Substitutions in a nanobody against a Chryseotalea sanaruensis protein

The target is the T9SS C-terminal target domain-containing protein of Chryseotalea sanaruensis, or possibly one domain of it.

Target sequence: MTNARSLQITPDCDQFNVKVTVDQNNKVVLEVTGLKGKQLLHLVGNKGFAKQNISEEELNNLGKGSYVLIVIDQKGSENFCQKHVDFTIN

Starting nanobody, numbered sequentially along the chain: QVQLVESGGGVVQAGGSLRLSCAASGSTSNILIMAWYRQAPGNVRRLVAAINRESGKANYEDSVRGRFTISRDNAENTVSLQMNSLKPEDTAIYYCNVATWDPRLDEIIFSWGQGTQVTVSS

The two are predicted to dock like this:
């Protein structure tokens, strides 16, 4: 189980929460609460890997490695929240 | 698209200082957040500091608060990270990052620099 980390530089992000777990089959389970707008997913891994707008299917096809999922609640063009969650695929 | 060029990395003894700089070019009018991440050997890339481009409000991860200062220059589209009281655990590749609003997609997208190595010797 991995706790989300965030930098709050926009207001009203305290109720936006994210949890990621990885089960025994390397299935990534994303739990989001307090989402108010459009959910966007960005993924950063070790060795410079980065993908934008990743889907749940792509999350479940990741290779072995360590990752940070950046989860965005886009409430408007200049109004969004983001949370960062680490996880590992073994 | 936004292109990012980092500079300022290097080798320094513990207790020393470095200043990282990152210049943004291209479609810079929609940049919302400018940030620094770092990746230590064997670890994931983690957020260090971020600054709201319009307001100048900054936030920091706990381990760097009080030692690092993020600042931006909107006229030059530049974000900087002043790193003081450096410790060996600050050794990492530091990446510049911007979050932009893409009006064609109506989405927030990230752009990343190539990274600059910071090595703090004991």
């Amino acid at each position: 189980m991995t706790n989300a980390r965030s930098l709050q530089i926009t207001p009203d992000c305290d109720q936006f929460n994210v949890k990621v777990t990885v089960d025994q089959n390397n299935k990534v389970v994303l739990e989001v609460t307090g989402l108010k707008g459009k959910q966007l997913l960005h993924l950063v891994g070790n060795k410079g890997f980065a993908k934008q707008n990743i889907s749940e299917e792509e999350l479940n096809n990741l290779g072995k490695g360590s990752y940070v999922l950046i989860v965005i609640d886009q409430k408007g063009s200049e109004n969004f929240c983001q949370k960062h969650v680490d996880f590992t695929i073994n | 698209q936004v292109q990012l060029v980092e500079s300022g990395g290097g080798v320094v003894q513990a207790g020393g200082s470095l200043r990282l700089s990152c210049a943004a070019s291209g479609s810079t009018s929609n940049i919302l957040i400018m940030a620094w991440y770092r990746q230590a050997p064997g670890n994931v890339r983690r957020l260090v500091a971020a600054i709201n481009r319009e307001s100048g409000k900054a936030n920091y991860e706990d381990s760097v608060r009080g030692r690092f200062t993020i600042s931006r220059d909107n006229a030059e589209n530049t974000v900087s990270l002043q790193m003081n009281s450096l410790k060996p655990e600050d050794t990492a590749i530091y990446y510049c990052n911007v979050a932009t609003w893409d009006p064609r997609l109506d989405e927030i997208i990230f752009s990343w620099g190539q990274g600059t190595q910071v090595t703090v010797s004991s």

Every structure and effect on binding described here comes from computation rather than experiment.

Round 1. Problem: The first template, or design to beat, is the starting nanobody. Its K57 (CDR2) grazes target I9 and its L105 (CDR3) grazes target K38. Its F110 (CDR3) packs against target I70 and I72, with a backbone hydrogen bond to target Q52. Are K57R, L105F and F110Y together predicted to be deleterious to binding? Solution: Yes, highly so, and the template stays. No reliable pose emerges, so contacts cannot explain the loss.

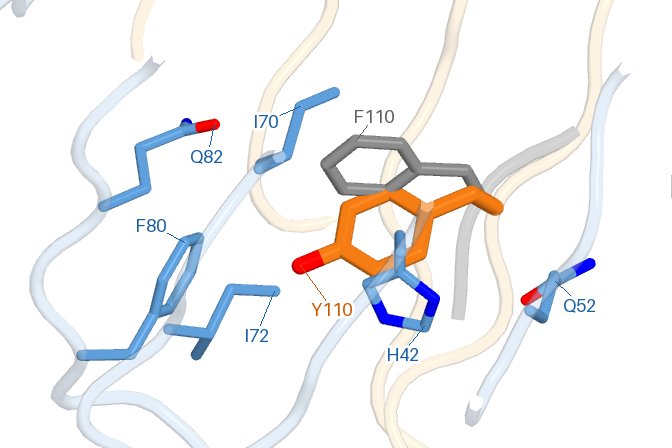
F110Y overlaid on the template's pose near target I70 and I72, with the old side chain gray, the new one orange and target residues blue. Here and below, any dashes link polar atoms that lie close in one sampled model; the description keeps to bonds found in a majority of the models.

Round 2. Problem: Binder L32 (CDR1) rests on target E78 and F80, N52 (CDR2) brushes target I9, and F110 covers target I70 and I72. Is the L32F, N52H, F110E variant predicted to bind worse than the template? Solution: Yes, far worse. Its pose is uncertain, but placing a charge against two isoleucines is plausibly costly.

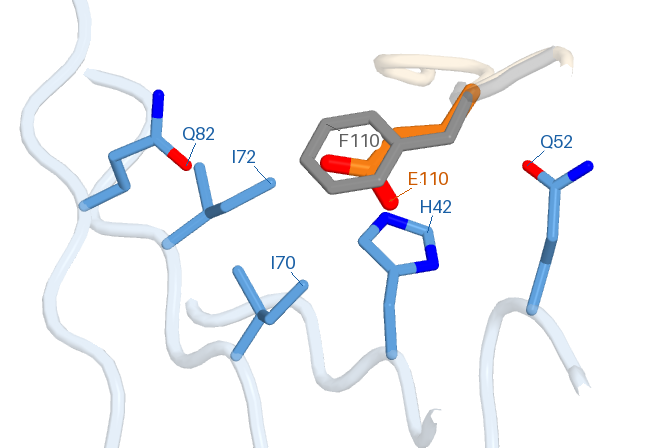
F110E overlaid on the template's pose near target I70 and I72.

Round 3. Problem: In CDR3, A99 grazes target F80, D106's backbone bonds to target K38 and Q74, and E107 packs against target L40 and hydrogen-bonds to target N53. If we swap in A99Y, D106E and E107F, does the modelled hold change? Solution: Yes, it weakens greatly. With no dependable pose, no single substitution can be blamed.

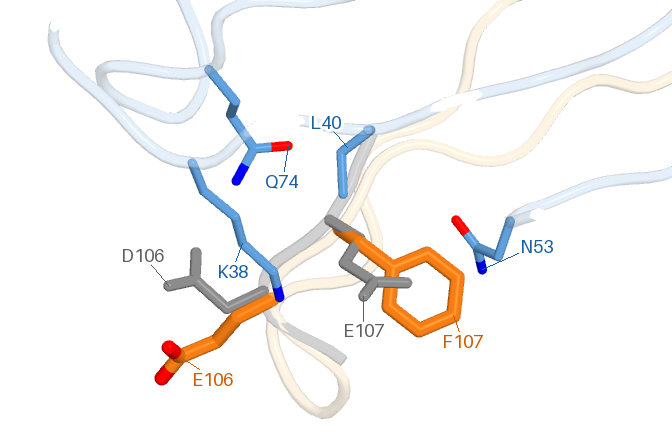
E107F and D106E with target K38, L40, N53 and Q74.

Round 4. Problem: Binder N59 (CDR2) lies against target L7 and bonds to the backbone of target Q8, while E107 contacts target L40 and N53. Is N59M with E107I a predicted upgrade or downgrade? Solution: A large downgrade, without a trustworthy pose. Losing asparagine's hydrogen-bonding amide may contribute.

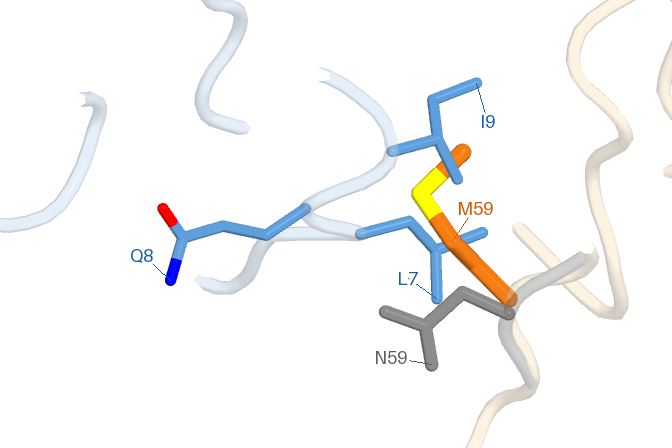
N59M overlaid on the template's pose near target L7 and Q8.

Round 5. Problem: Binder I33 (CDR1) touches target I9 and F80. I108 (CDR3) nestles among target L40, I72, Q74 and F80, its backbone bonding to target H42 and Q74. F110 covers target I70 and I72. How would I33F, I108F and F110M change the computed interaction? Solution: They would weaken it sharply. The pose is unresolved, though two six-membered rings may crowd the region around target F80.

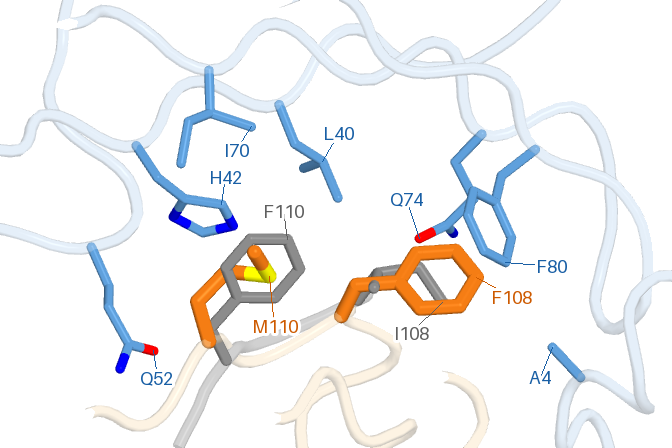
I108F and F110M with target L40, I70 and F80.

Round 6. Problem: Binder N59 contacts target L7 and Q8, and F110 lies on the target's isoleucine pair. True or false: N59L with F110W is predicted to cost binding. Solution: True, a great deal, and no clear pose results. Leucine lacks the amide, and tryptophan may be too bulky.

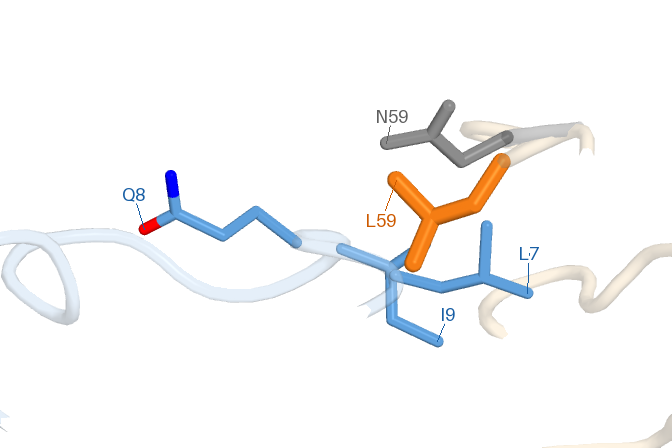
N59L overlaid on the template's pose near target L7 and Q8.

Round 7. Problem: Binder L32, A99 and I108 all border target F80, with A99 only just in reach. Are L32E, A99V and I108Y predicted to be deleterious? Solution: Yes, severely. The geometry is uncertain, but glutamate at 32 could be repelled by target E78.

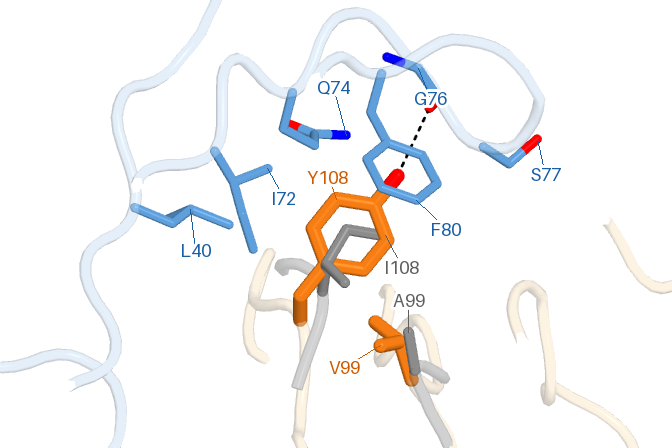
I108Y and A99V with target I72, Q74 and F80.

Round 8. Problem: Binder N52 and L105 skim target I9 and K38 respectively, while F110 packs against target I70 and I72. Is the N52Y, L105Q, F110Y variant expected to bind worse? Solution: Yes, much worse, with no credible pose. F110Y also appears in round 1, suggesting without proof that its hydroxyl suits this nonpolar patch poorly.

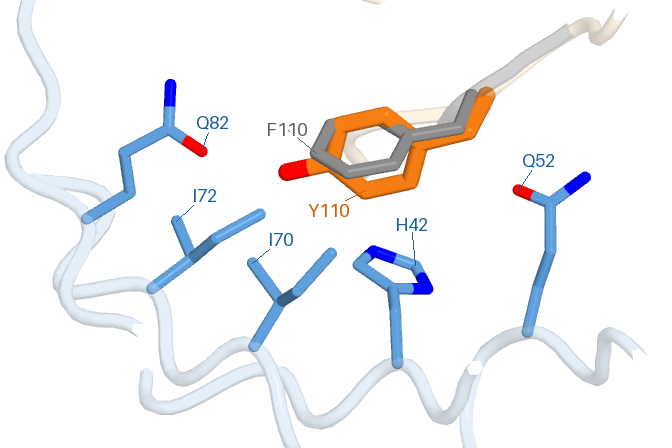
F110Y overlaid on the template's pose near target Q52, I70 and I72.

Round 9. Problem: Binder A50 (CDR2) lightly touches target L7 and I9, and E107 reaches target L40 and N53. If we swap in A50V and E107T, does the predicted grip change? Solution: Yes, it loosens greatly. No pose is settled, but both newcomers branch next to the backbone and may fit awkwardly.

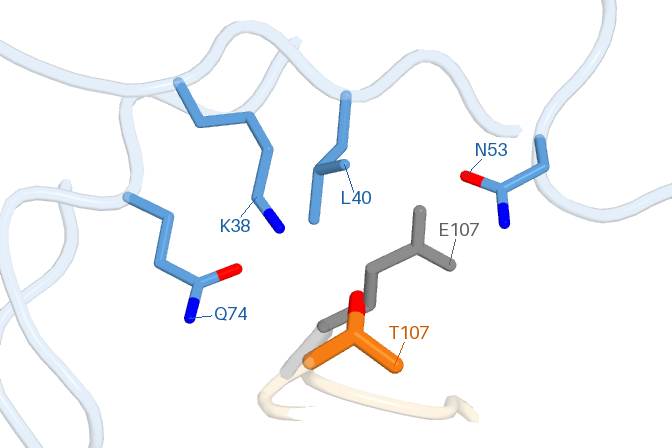
E107T overlaid on the template's pose near target L40 and N53.

Round 10. Problem: Binder L32 rests on target E78 and F80, and I108 bonds through its backbone to target H42 and Q74. Is L32I with I108P a computed upgrade or downgrade? Solution: A steep downgrade, lacking a reliable pose. Proline has no backbone NH to donate, which could disrupt that bonding.

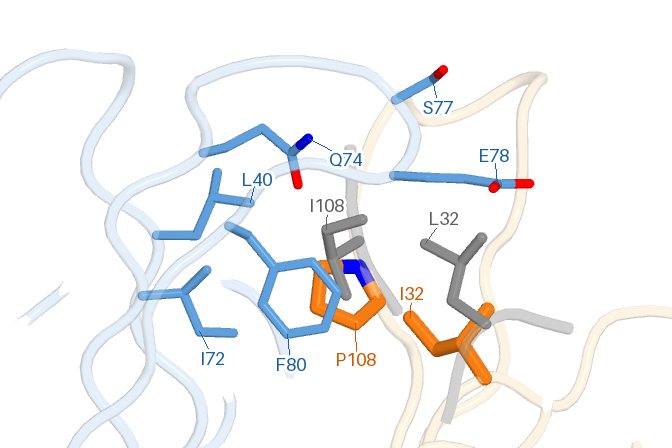
I108P and L32I with target Q74, E78 and F80.

Round 11. Problem: Binder A50 sits by target L7 and I9, D106's backbone meets target K38 and Q74, and F110 covers target I70 and I72. How would A50W, D106T and F110H change the predicted interaction? Solution: They would weaken it. The pose is doubtful, though tryptophan may overfill alanine's space and histidine offers a more polar packing surface than phenylalanine.

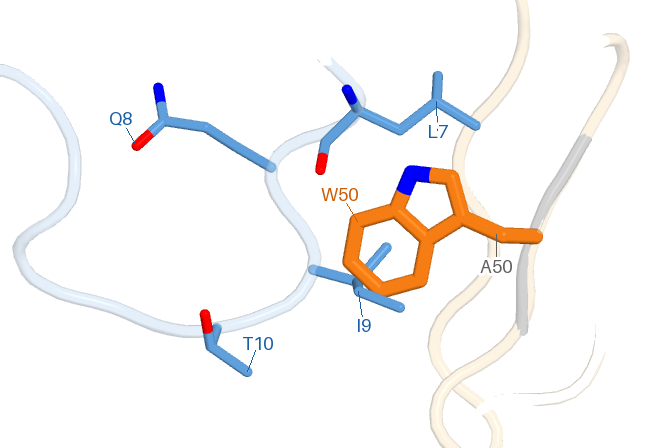
A50W overlaid on the template's pose near target L7 and I9.

Round 12. Problem: Binder D106 and F110 both hydrogen-bond to the target through their backbones, and F110 adds nonpolar packing. True or false: D106G with F110N would cost binding in the model. Solution: True, heavily, so the starting nanobody remains the template. No firm pose appears; glycine may slacken the loop, and asparagine gives up the ring.

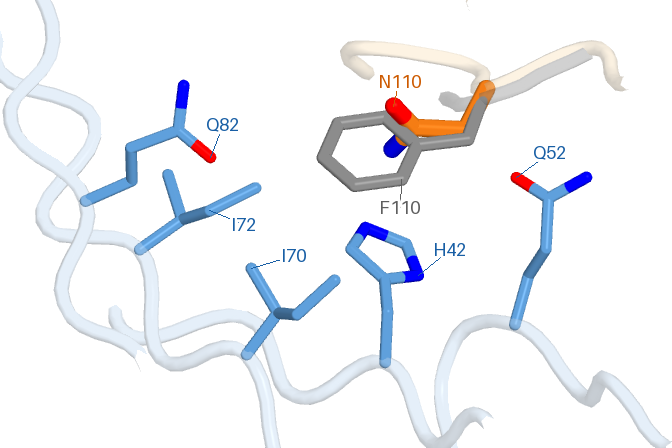
F110N overlaid on the template's pose near target I70 and I72.

Round 13. Problem: Binder E54 (CDR2) has no lasting target contact, W101 (CDR3) leans on target S77, and I108 sits among target L40, I72, Q74 and F80. Are E54K, W101F and I108H predicted to be deleterious? Solution: No, they are highly advantageous, and all enter the template. K54 forms a salt bridge with target E78, and F101 still meets target S77. H108 gives up target L40 and I72 but keeps its backbone bonds, packs against target Q74, S77 and F80, and adds hydrogen bonds to target Q74 and the S77 backbone. Elsewhere, E107 pairs with target K38 and F110 leaves target I72. The new polar contacts probably help, though the credit cannot be divided.

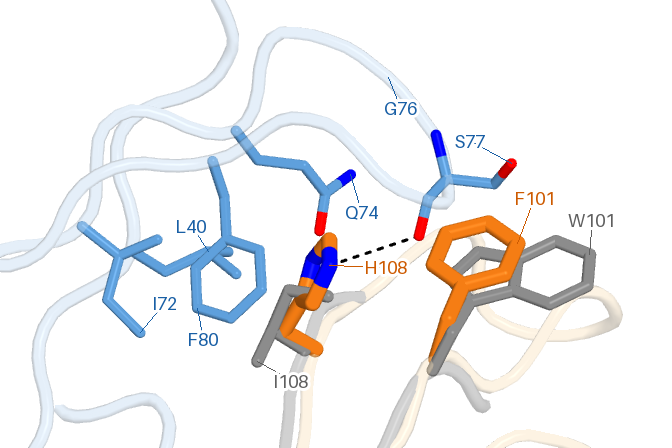
I108H and W101F with target Q74, S77 and F80.

Round 14. Problem: In this template, N52 bonds to the backbone of target I9, and A99 has no stable contact. Is the N52A, A99Y variant predicted to bind worse? Solution: No, it is better, and becomes the template. A52 only grazes target I9, but Y99 packs against target I72 and F80, plausibly covering surface that I108 once occupied. H108 trades its bond to target H42 for one to the backbone of target G76. The loss with A99Y in round 3 may therefore reflect its companions or the older template.

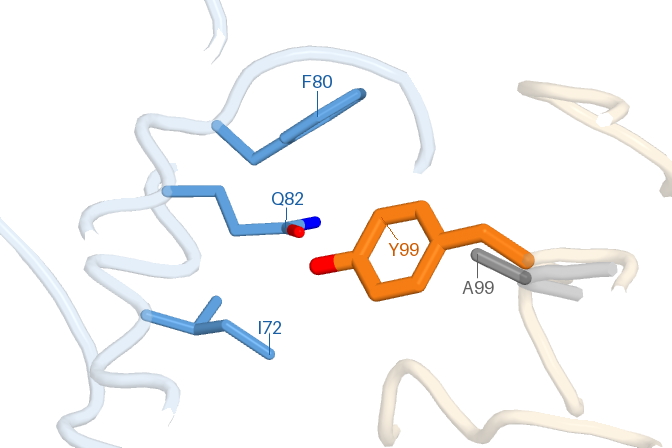
A99Y with target I72, F80 and Q82.

Round 15. Problem: Binder L32 rests on target E78 and F80, and K57 now packs against target I9. If we swap in L32Y and K57Q, does the modelled hold change? Solution: Yes, it weakens markedly, and the template stays. Y32 additionally reaches target S77, and Q57 exchanges its packing for a bond to the backbone of target Q8. H108 loses target G76 but gains a bond to target Q74. These trades do not clearly explain so large a drop.

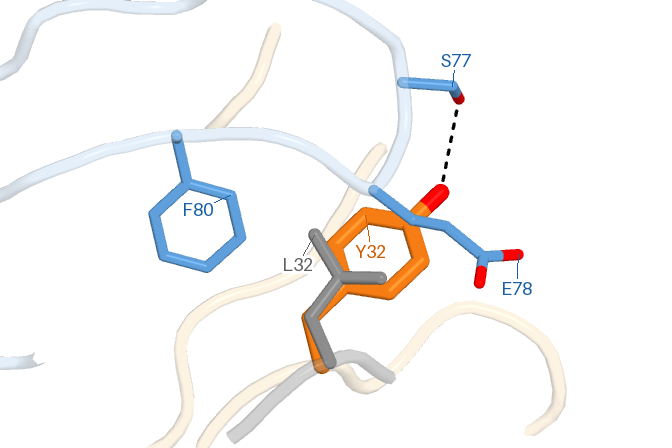
L32Y with target S77, E78 and F80.

Round 16. Problem: Binder A52 skims target I9, while Y99 spans target I72 and F80. Is A52N with Y99P a predicted upgrade or downgrade? Solution: A large downgrade, so neither is kept. N52 packs against target I9 and regains its bond, but P99 reaches only target F80. Since earlier templates accommodate N52, proline is the likelier cause, through lost packing or a distorted CDR3.

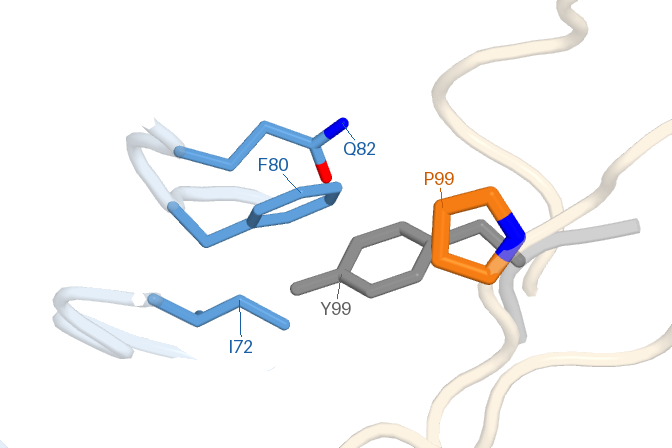
Y99P with target I72, F80 and Q82.

Round 17. Problem: Binder F101 leans on target S77, and E107 contacts target L40 and N53. How would F101V and E107D change the computed interaction? Solution: They would weaken it greatly, leaving the template unchanged. There is no dependable pose, but both shorter side chains may fall short of their partners.

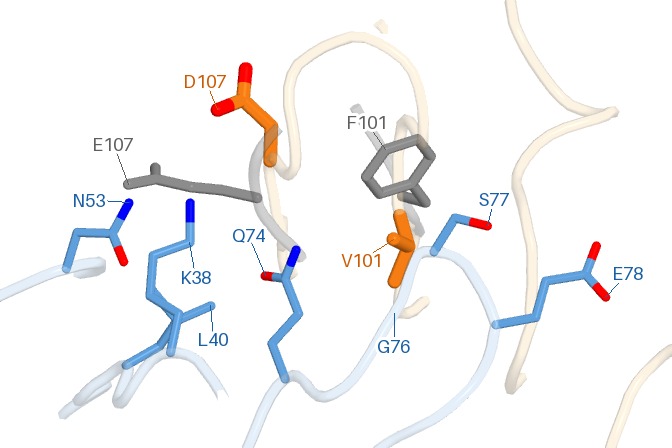
E107D and F101V overlaid on the template's pose near target L40, N53 and S77.

Round 18. Problem: Binder M34 (CDR1) makes no consistent target contact, A52 grazes target I9, and E107 contacts target L40 and N53. True or false: M34L, A52N and E107L are predicted to cost binding. Solution: False; binding improves, and all three are kept. L34 stays off the interface, and L107 only brushes target K38, L40, N53 and Q74. N52 packs against target I9 and bonds to its backbone, while N59 gains a bond to the backbone of target L7. Those bonds may supply the gain, though no substitution is isolated.

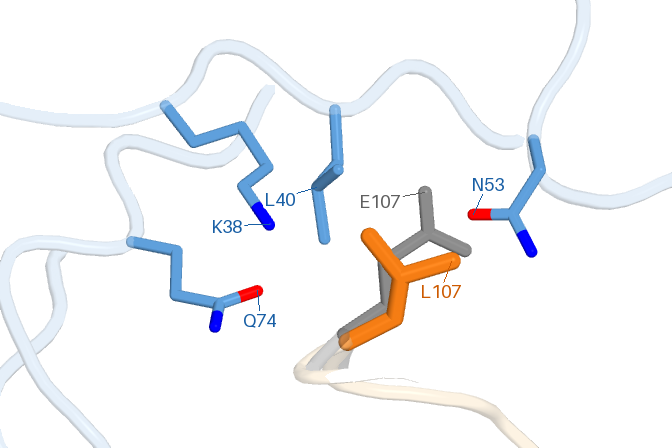
E107L with target K38, L40, N53 and Q74.

The round 18 design is the best overall, with a confidently modelled interface and far better predicted binding than the start. It carries M34L, E54K, A99Y, W101F, E107L and I108H.

Final sequence: QVQLVESGGGVVQAGGSLRLSCAASGSTSNILILAWYRQAPGNVRRLVAAINRKSGKANYEDSVRGRFTISRDNAENTVSLQMNSLKPEDTAIYYCNVYTFDPRLDLHIFSWGQGTQVTVSS

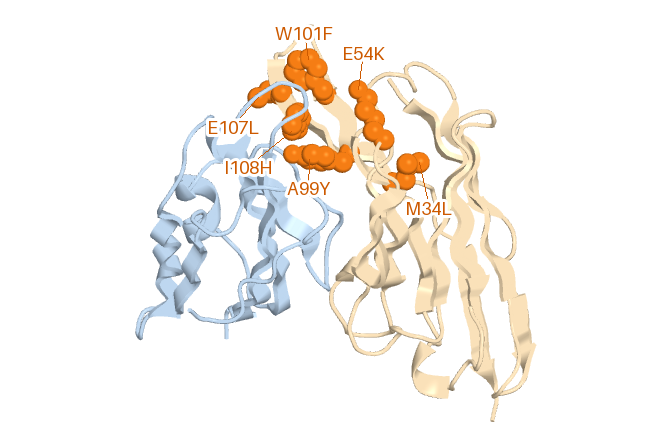
The final complex, with the target pale blue, the binder pale orange and side chains that differ from the start as orange spheres.

The predictions favor nonpolar cover for target I70, I72 and F80, supplied by binder F110, Y99, L32 and I33, with a ring at 101 against target S77. They favor polar partners around that patch: H108 for target Q74 and the G76 and S77 backbones, K54 for target E78, and D106 for target K38. Asparagines at 52 and 59 suit the backbone of target L7 to I9. The binder's framework contributes too, with V44 against target Y67 and V68, Y37 and L47 against target H84, and R46 paired with target D86. Position 107 does not appear to need a charge.

The predictions disfavor proline at 99 or 108 and larger residues at 50, and every variant replacing L32 or F110 fares worse. Because substitutions always come in groups, these preferences remain inferences.